Client: The target is a bacterial MafI family immunity protein: MLKNSNIRLVKVIIDLAIFLEFTSEELLNPDSAIETMEQMAAELQLLNDDEKQEVIKLFQDLSDNYTGEAYDYVKGLPEFLGLI

The starting nanobody, numbered sequentially along its chain, is: QVQLVESGGGSVQAGGSLRLSCAASGSIDGIRAMGWFRQAPGKEREGVAALKTSDGSTYYANSVKGRFTVSLDNAKNTVYLQMNSLKPEDTALYYCAAGYMFRGALEYDSPYQYWGQGTQVTVSA

This is the structural model for those sequences.
């Protein structure tokens, strides 16, 4: 059974990751976006295996809330962030 | 998981052409970038070309613009790099890469989670 706080936190992570990839380069420097995403991934990779599996399921469950290109991107986030 | 296998490398005289292939296998869902990188002896690996999978748009390093073309055959999950008007300075080990983020994909390694073993291209004067 998933706690609401965990679902909300993973939703925030997803929406920030979307911001980093889809915001125009005029508004968000690619170097800064890459550095921020690497920092997010490094922190998430400190989870143990059981914690990673829990988070991966939350990413998968929440992906259905997105459509189009964003849906495809969110589906790949667990692998991109090094959780898988 | 994605596996990438490059082919098509070889030796050619300056002014010649080669076509590199990169066959992707495994689960390619969510891949947003396909790219080609190269590493010449004694140099750092550098981006050559990138393709955004969502709309097929292509991007090139200035040193190869107008001479190289990257393309994707979705039916075969294969990325190509057509290299024309080759120069000795194009001599390098060429790598195919695939990743889940397109931002920075021409210039940086971080967008790419999967890499091939590389294929050698040698251009003699």
């Amino acid at each position: 059974m998933l706690k609401n706080s965990n679902i909300r936190l993973v939703k925030v992570i997803i929406d920030l990751a979307i911001f980093l990839e889809f915001t125009s380069e005029e508004l968000l420097n690619p170097d800064s976006a890459i550095e921020t995403m690497e920092q997010m991934a490094a922190e998430l990779q400190l989870l143990n295996d059981d914690e990673k599996q829990e988070v991966i399921k939350l990413f998968q469950d929440l992906s259905d809330n997105y459509t189009g290109e964003a849906y495809d991107y969110v589906k790949g986030l667990p692998e991109f962030l090094g959780l898988i | 998981q994605v596996q990438l296998v490059e082919s098509g490398g070889g030796s050619v005289q300056a002014g010649g052409s080669l076509r590199l292939s990169c066959a992707a296998s495994g689960s390619i869902d969510g891949i947003r970038a396909m790219g080609w990188f190269r590493q010449a002896p004694g140099k750092e690996r550098e981006g050559v070309a990138a393709l955004k999978t969502s709309d097929g748009s292509t991007y090139y390093a200035n040193s190869v613009k107008g001479r190289f073309t990257v393309s994707l055959d979705n039916a075969k999950n294969t990325v190509y790099l057509q290299m024309n008007s080759l120069k000795p300075e194009d001599t390098a080990l060429y790598y195919c890469a695939a990743g889940y983020m397109f931002r920075g994909a021409l210039e940086y390694d971080s967008p790419y989670q999967y890499w091939g073993q590389g294929t050698q291209v040698t251009v003699s004067a």

Consultant: Every structure and binding outcome here is computed rather than measured.

Client: The first trial is Y100W+F102R. What happens?

Consultant: Predicted affinity falls sharply. In the binder's CDR3, Tyr100 hydrogen-bonds to target Glu79 and touches Phe80, while the backbone of Phe102 bonds to target Glu21. The variant has no reliable docked structure, and either mutation could be responsible.

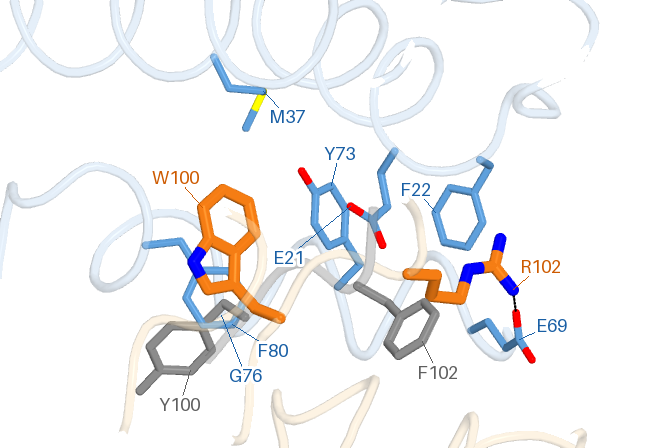
Y100W+F102R near target Glu21, Tyr73 and Phe80, with old side chains gray, new ones orange and target residues blue. Here and below, any dashes link polar atoms that lie close in one sampled model; a bond that most other predictions lack is treated as absent in the text.

Client: What about Q113V, also in CDR3?

Consultant: Predicted binding is essentially unchanged. Valine rests against target Phe80 just as glutamine does, so this contact seems not to need the amide. The starting design remains the template.

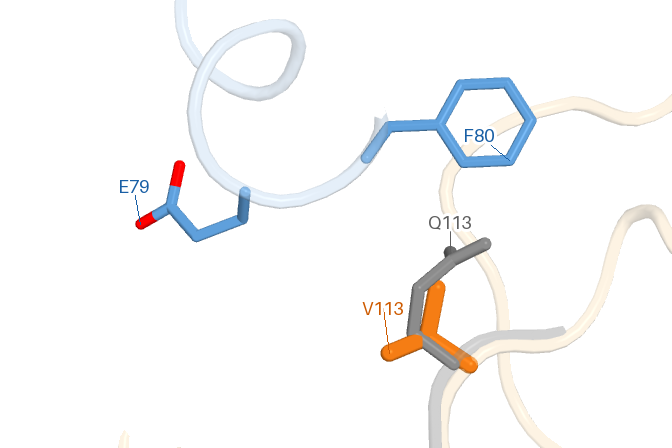
Q113V beside target Glu79 and Phe80.

Client: And M101V?

Consultant: It is predicted to improve binding and becomes the template. Valine in this CDR3 position gives up methionine's contact with target Glu21 but keeps Met37 and Phe80. A compact, branched side chain may suit that hydrophobic patch better. Nearby contacts shift too: binder Arg103 reaches target Ile34, while binder Tyr100 leaves Phe80.

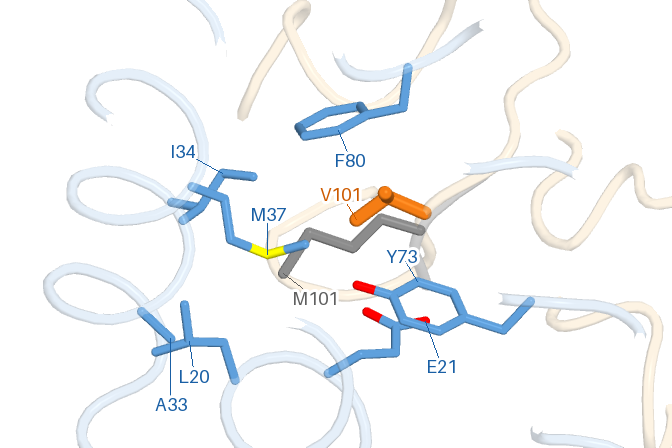
M101V among target Glu21, Met37 and Phe80.

Client: How does R32T+R103L fare?

Consultant: The pair is predicted to destabilize the complex severely, leaving no dependable binding mode. Binder Arg32, in CDR1, forms salt bridges with target Glu21 and Glu69. Binder Arg103 pairs with target Glu25 and hydrogen-bonds to the backbone of Leu20, Glu21 and Thr23. Losing two positive charges against this acidic surface is a plausible cause.

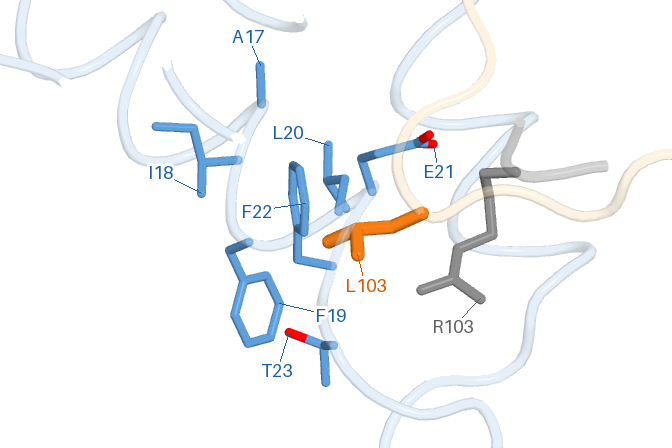
R103L laid onto the earlier design's pose, near target Leu20, Glu21 and Thr23.

Client: What does R32L+Q113N do?

Consultant: Predicted affinity drops steeply, and the binder cannot be placed with confidence. Leucine cannot make Arg32's salt bridges, and asparagine shortens the side chain touching target Phe80. Since position 113 tolerates valine, I suspect the lost arginine, though this trial cannot separate them.

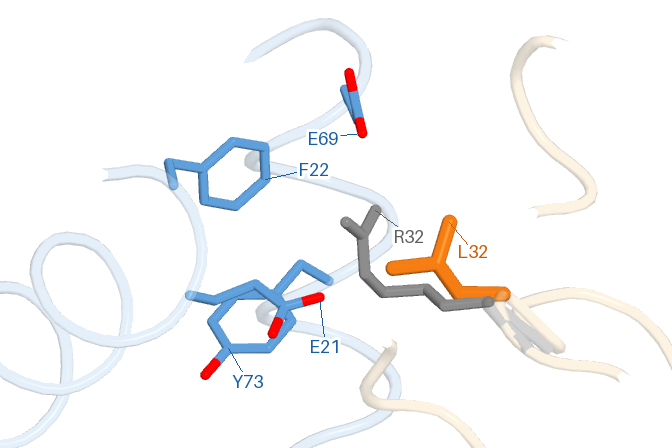
R32L laid onto the earlier design's pose, by target Glu21, Phe22, Glu69 and Tyr73.

Client: Next is F102L+Y108I.

Consultant: That variant is predicted to bind far more weakly, with no credible docking. Both mutations remove aromatic rings from CDR3. Binder Tyr108 lies against target Asp31 and Ile34 and hydrogen-bonds to Asp31, which isoleucine's side chain cannot do. Phe102's share of the loss is unclear.

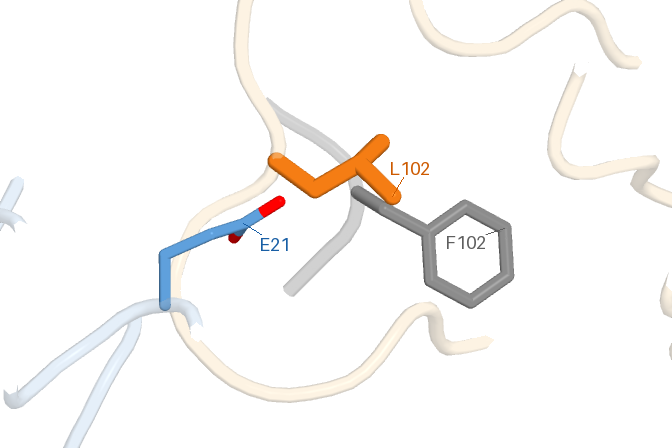
F102L laid onto the earlier design's pose, beside target Glu21.

Client: How about R32Y+V101I?

Consultant: Together they are predicted to impair binding greatly. Binder Tyr32 hydrogen-bonds to target Glu69 but loses both salt bridges, while Ile101 keeps target Met37 and Phe80 and adds Tyr73. New salt bridges elsewhere apparently fail to compensate, and binder Asp55 comes close to the like-charged Glu69. Neither mutation can be singled out here.

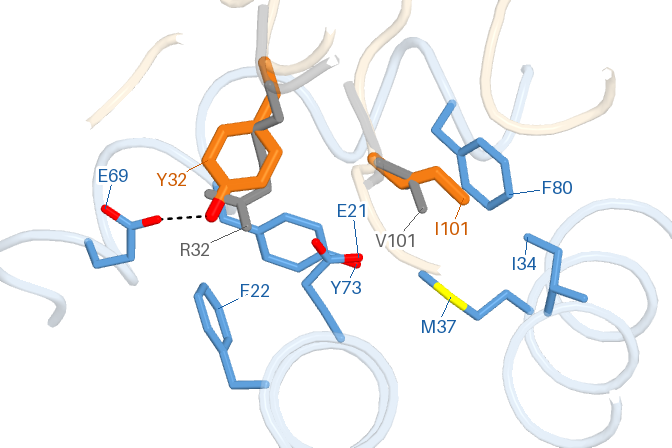
R32Y+V101I among target Glu21, Met37, Glu69, Tyr73 and Phe80.

Client: What happens with Y108M?

Consultant: Predicted affinity falls a long way, and no trustworthy complex emerges. Methionine could in principle cover target Ile34, but it has neither a ring nor tyrosine's hydrogen-bond donor for Asp31. Hydrophobic character alone seems insufficient here.

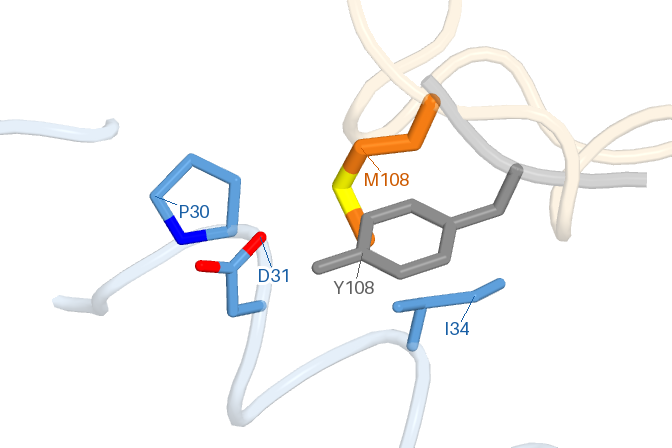
Y108M near target Pro30, Asp31 and Ile34.

Client: And F102R by itself?

Consultant: It is predicted to destabilize the complex badly, leaving the binder's placement uncertain. The contacts do not explain this, because Phe102 bonds to target Glu21 through its backbone, which arginine shares. The ring may help shape CDR3.

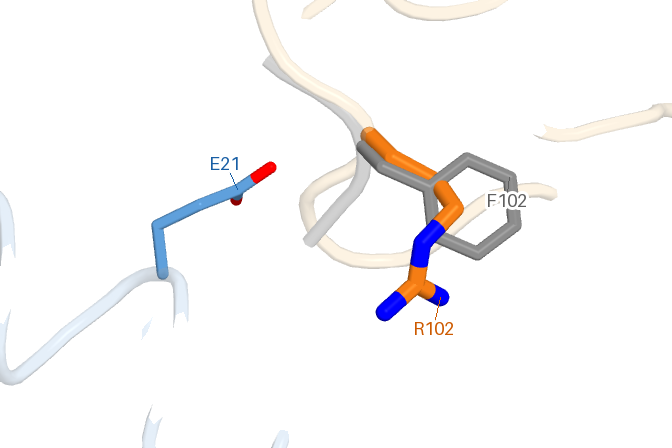
F102R laid onto the earlier design's pose, beside target Glu21.

Client: What comes of Y100H+Y108H?

Consultant: Predicted affinity rises, and both mutations join Val101 in the template. Binder His100 keeps tyrosine's contacts with target Gly76 and Glu79 and restores a hydrogen bond to Glu79 that the previous template lacks. His108 retains the bond to target Asp31 and the contact with Ile34. Smaller rings that donate hydrogen bonds may suit these acidic sites, but the credit belongs to the pair.

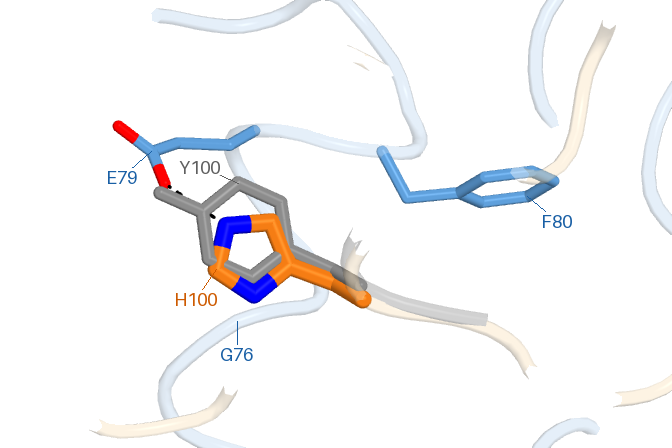
Y100H beside target Gly76, Glu79 and Phe80.

Client: What does R32Y do alone?

Consultant: The binder is predicted to bind much more weakly. Tyrosine touches the same target residues as arginine, namely Glu21, Phe22, Glu69 and Tyr73, but offers one hydrogen bond in place of two salt bridges. Binder Asp55 again approaches Glu69. This points to the importance of positive charge at position 32.

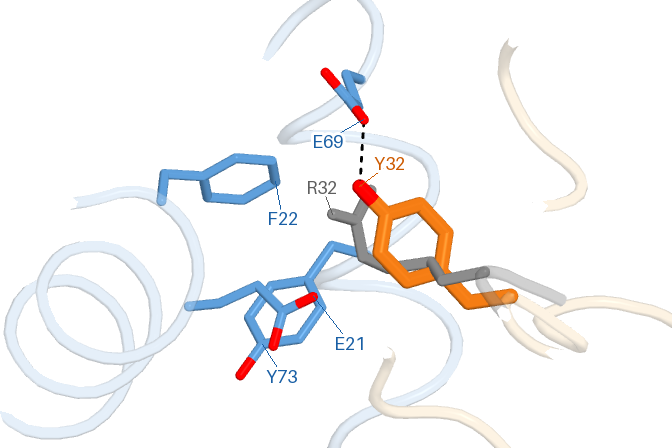
R32Y among target Glu21, Phe22, Glu69 and Tyr73.

Client: And R32Y+R103L?

Consultant: Predicted affinity falls drastically, and this time there is no convincing docked structure. Besides the loss at position 32, leucine cannot supply binder Arg103's side-chain hydrogen bonds or its salt bridge with target Glu25.

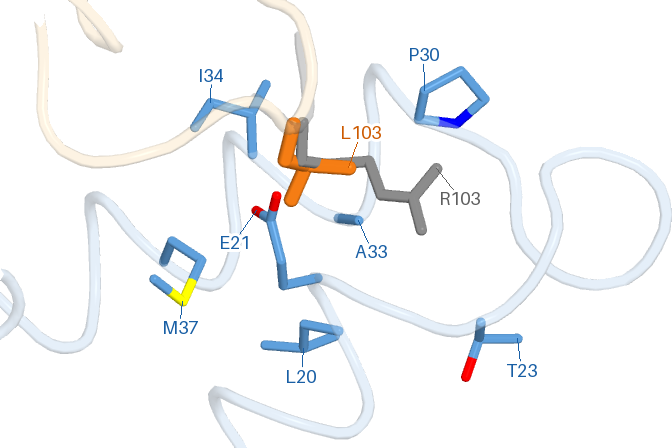
R103L near target Leu20, Glu21, Thr23 and Pro30.

Client: How does R103G turn out?

Consultant: It is predicted to impair binding severely, with no reliable placement. Glycine removes the whole side chain that bonds to the target's backbone, pairs with Glu25 and lies along Pro30 and Ala33. It may also loosen the loop. Arg103 therefore looks like an anchor in its own right.

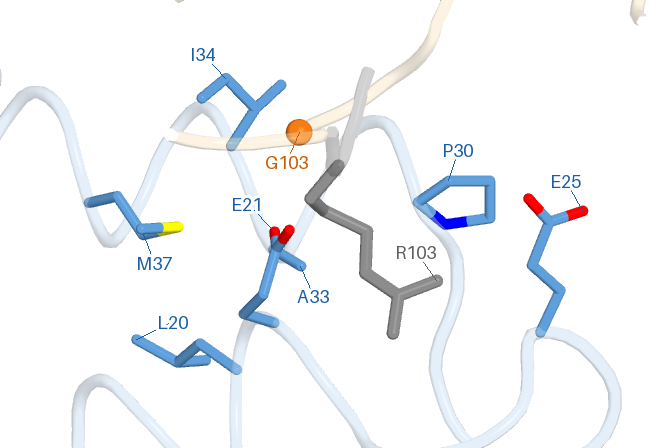
R103G laid onto the earlier design's pose, near target Leu20, Glu21, Glu25 and Pro30.

Client: What about Q113M?

Consultant: This one is predicted to bind more weakly. Methionine touches target Phe80 as glutamine does, so the contacts leave the decline unexplained.

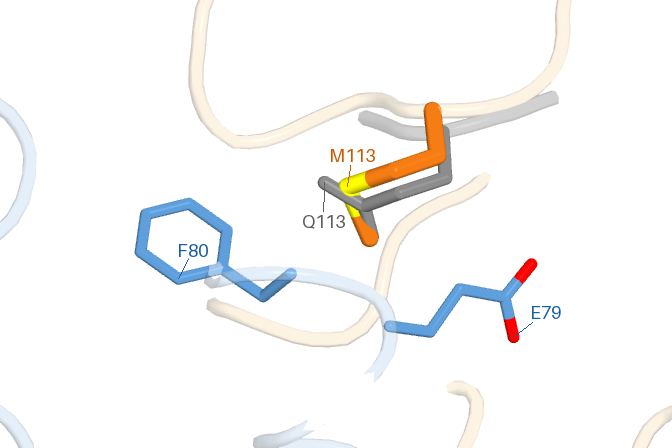
Q113M beside target Glu79 and Phe80.

Client: What is the effect of Y59K, in CDR2?

Consultant: It is predicted to stabilize the complex, and the template takes it on. Tyr59 has no persistent contact with the target, whereas lysine forms a salt bridge with Glu25 in a target loop. Binder Tyr114 also gains contact with target Glu79. The gain probably comes from turning an idle position into a charge partner.

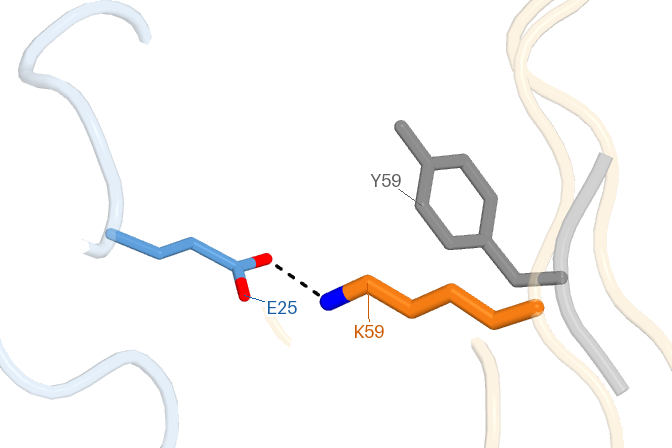
Y59K beside target Glu25.

Client: And S110Y, in CDR3?

Consultant: Predicted affinity falls markedly. Tyrosine touches more of the target, spanning Ile34, Met37, Glu38 and Phe80, but loses serine's hydrogen bond to Glu38. Binder Gln113 also loses contact with target Glu79. The bulky ring may crowd a spot better suited to a small polar group.

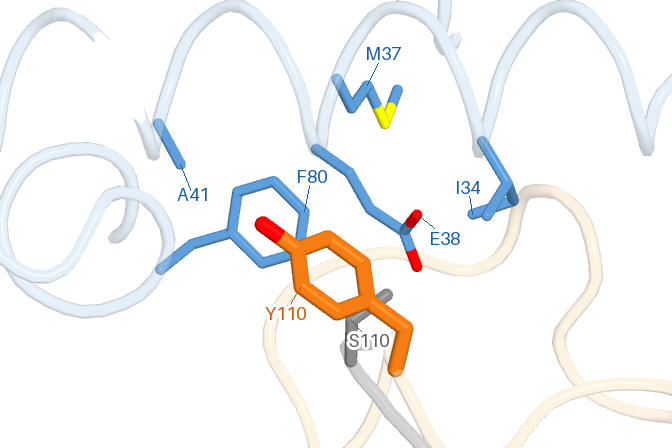
S110Y among target Ile34, Met37, Glu38 and Phe80.

Client: How does its neighbor respond to P111V?

Consultant: The mutation is predicted to impair binding heavily. Valine keeps proline's contact with target Ile34, and binder His100 gains Phe80, but Ser110 no longer rests on target Glu38, nor Gln113 on Glu79. Proline's rigid backbone may hold those neighbors in position.

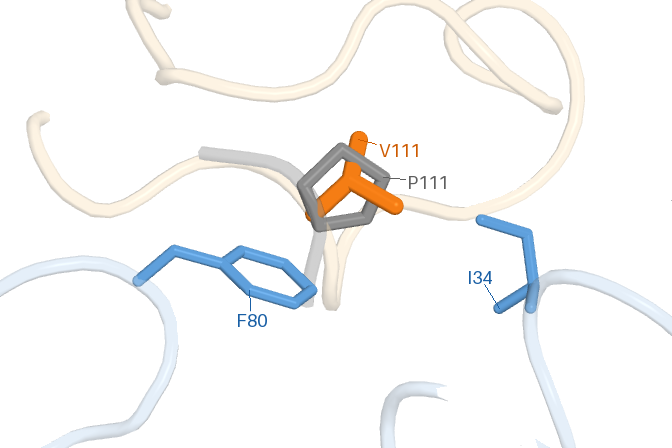
P111V near target Ile34 and Phe80.

Client: What does D29N do, in CDR1?

Consultant: Predicted affinity stays about level, so the template stands. Neither aspartate nor asparagine makes lasting contact with the target, which may be why removing this negative charge matters little.

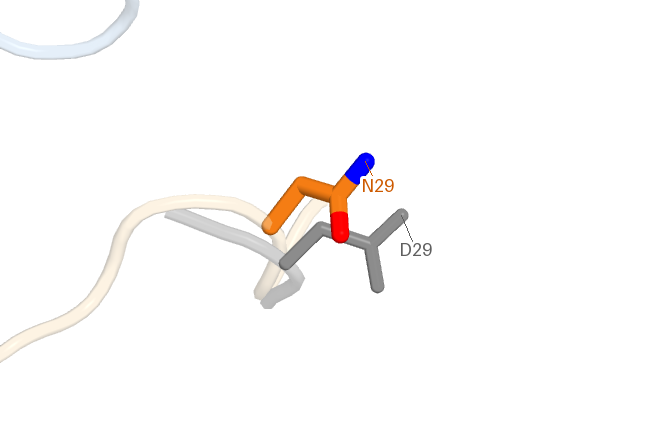
D29N, with no target residue close enough to be drawn.

Client: Which design is best overall?

Consultant: The one carrying Y59K+Y100H+M101V+Y108H. It is predicted to bind far more tightly than the starting nanobody, with a confidently modelled interface: QVQLVESGGGSVQAGGSLRLSCAASGSIDGIRAMGWFRQAPGKEREGVAALKTSDGSTKYANSVKGRFTVSLDNAKNTVYLQMNSLKPEDTALYYCAAGHVFRGALEHDSPYQYWGQGTQVTVSA

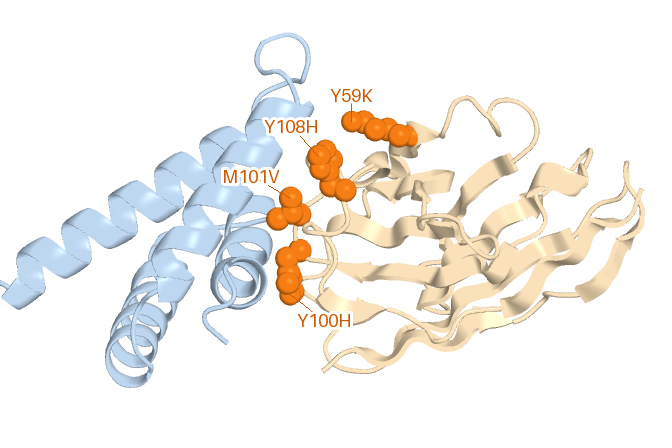
The final complex, with the target pale blue, the binder pale orange and side chains that differ from the start as orange spheres.

Client: So what does this target want from a binder?

Consultant: The predictions favor positive charges placed directly against its glutamates: binder Arg32 at target Glu21 and Glu69, and Arg103 and Lys59 at Glu25, with Arg103 also bonding to the target's backbone. They favor hydrogen-bond donors at other acidic sites, with binder His100 at Glu79, His108 at Asp31 and a small Ser110 at Glu38. For the target's hydrophobic Met37 and Phe80, compact Val101 does better than methionine. Binder Phe102 and Pro111 are best kept, possibly for loop shape.

The predictions disfavor neutral replacements for either arginine, methionine at 108 or 113, and a bulky ring at 110. Added charge is not automatically helpful, as arginine at 102 shows, and neither is touching more of the target when it costs a hydrogen bond.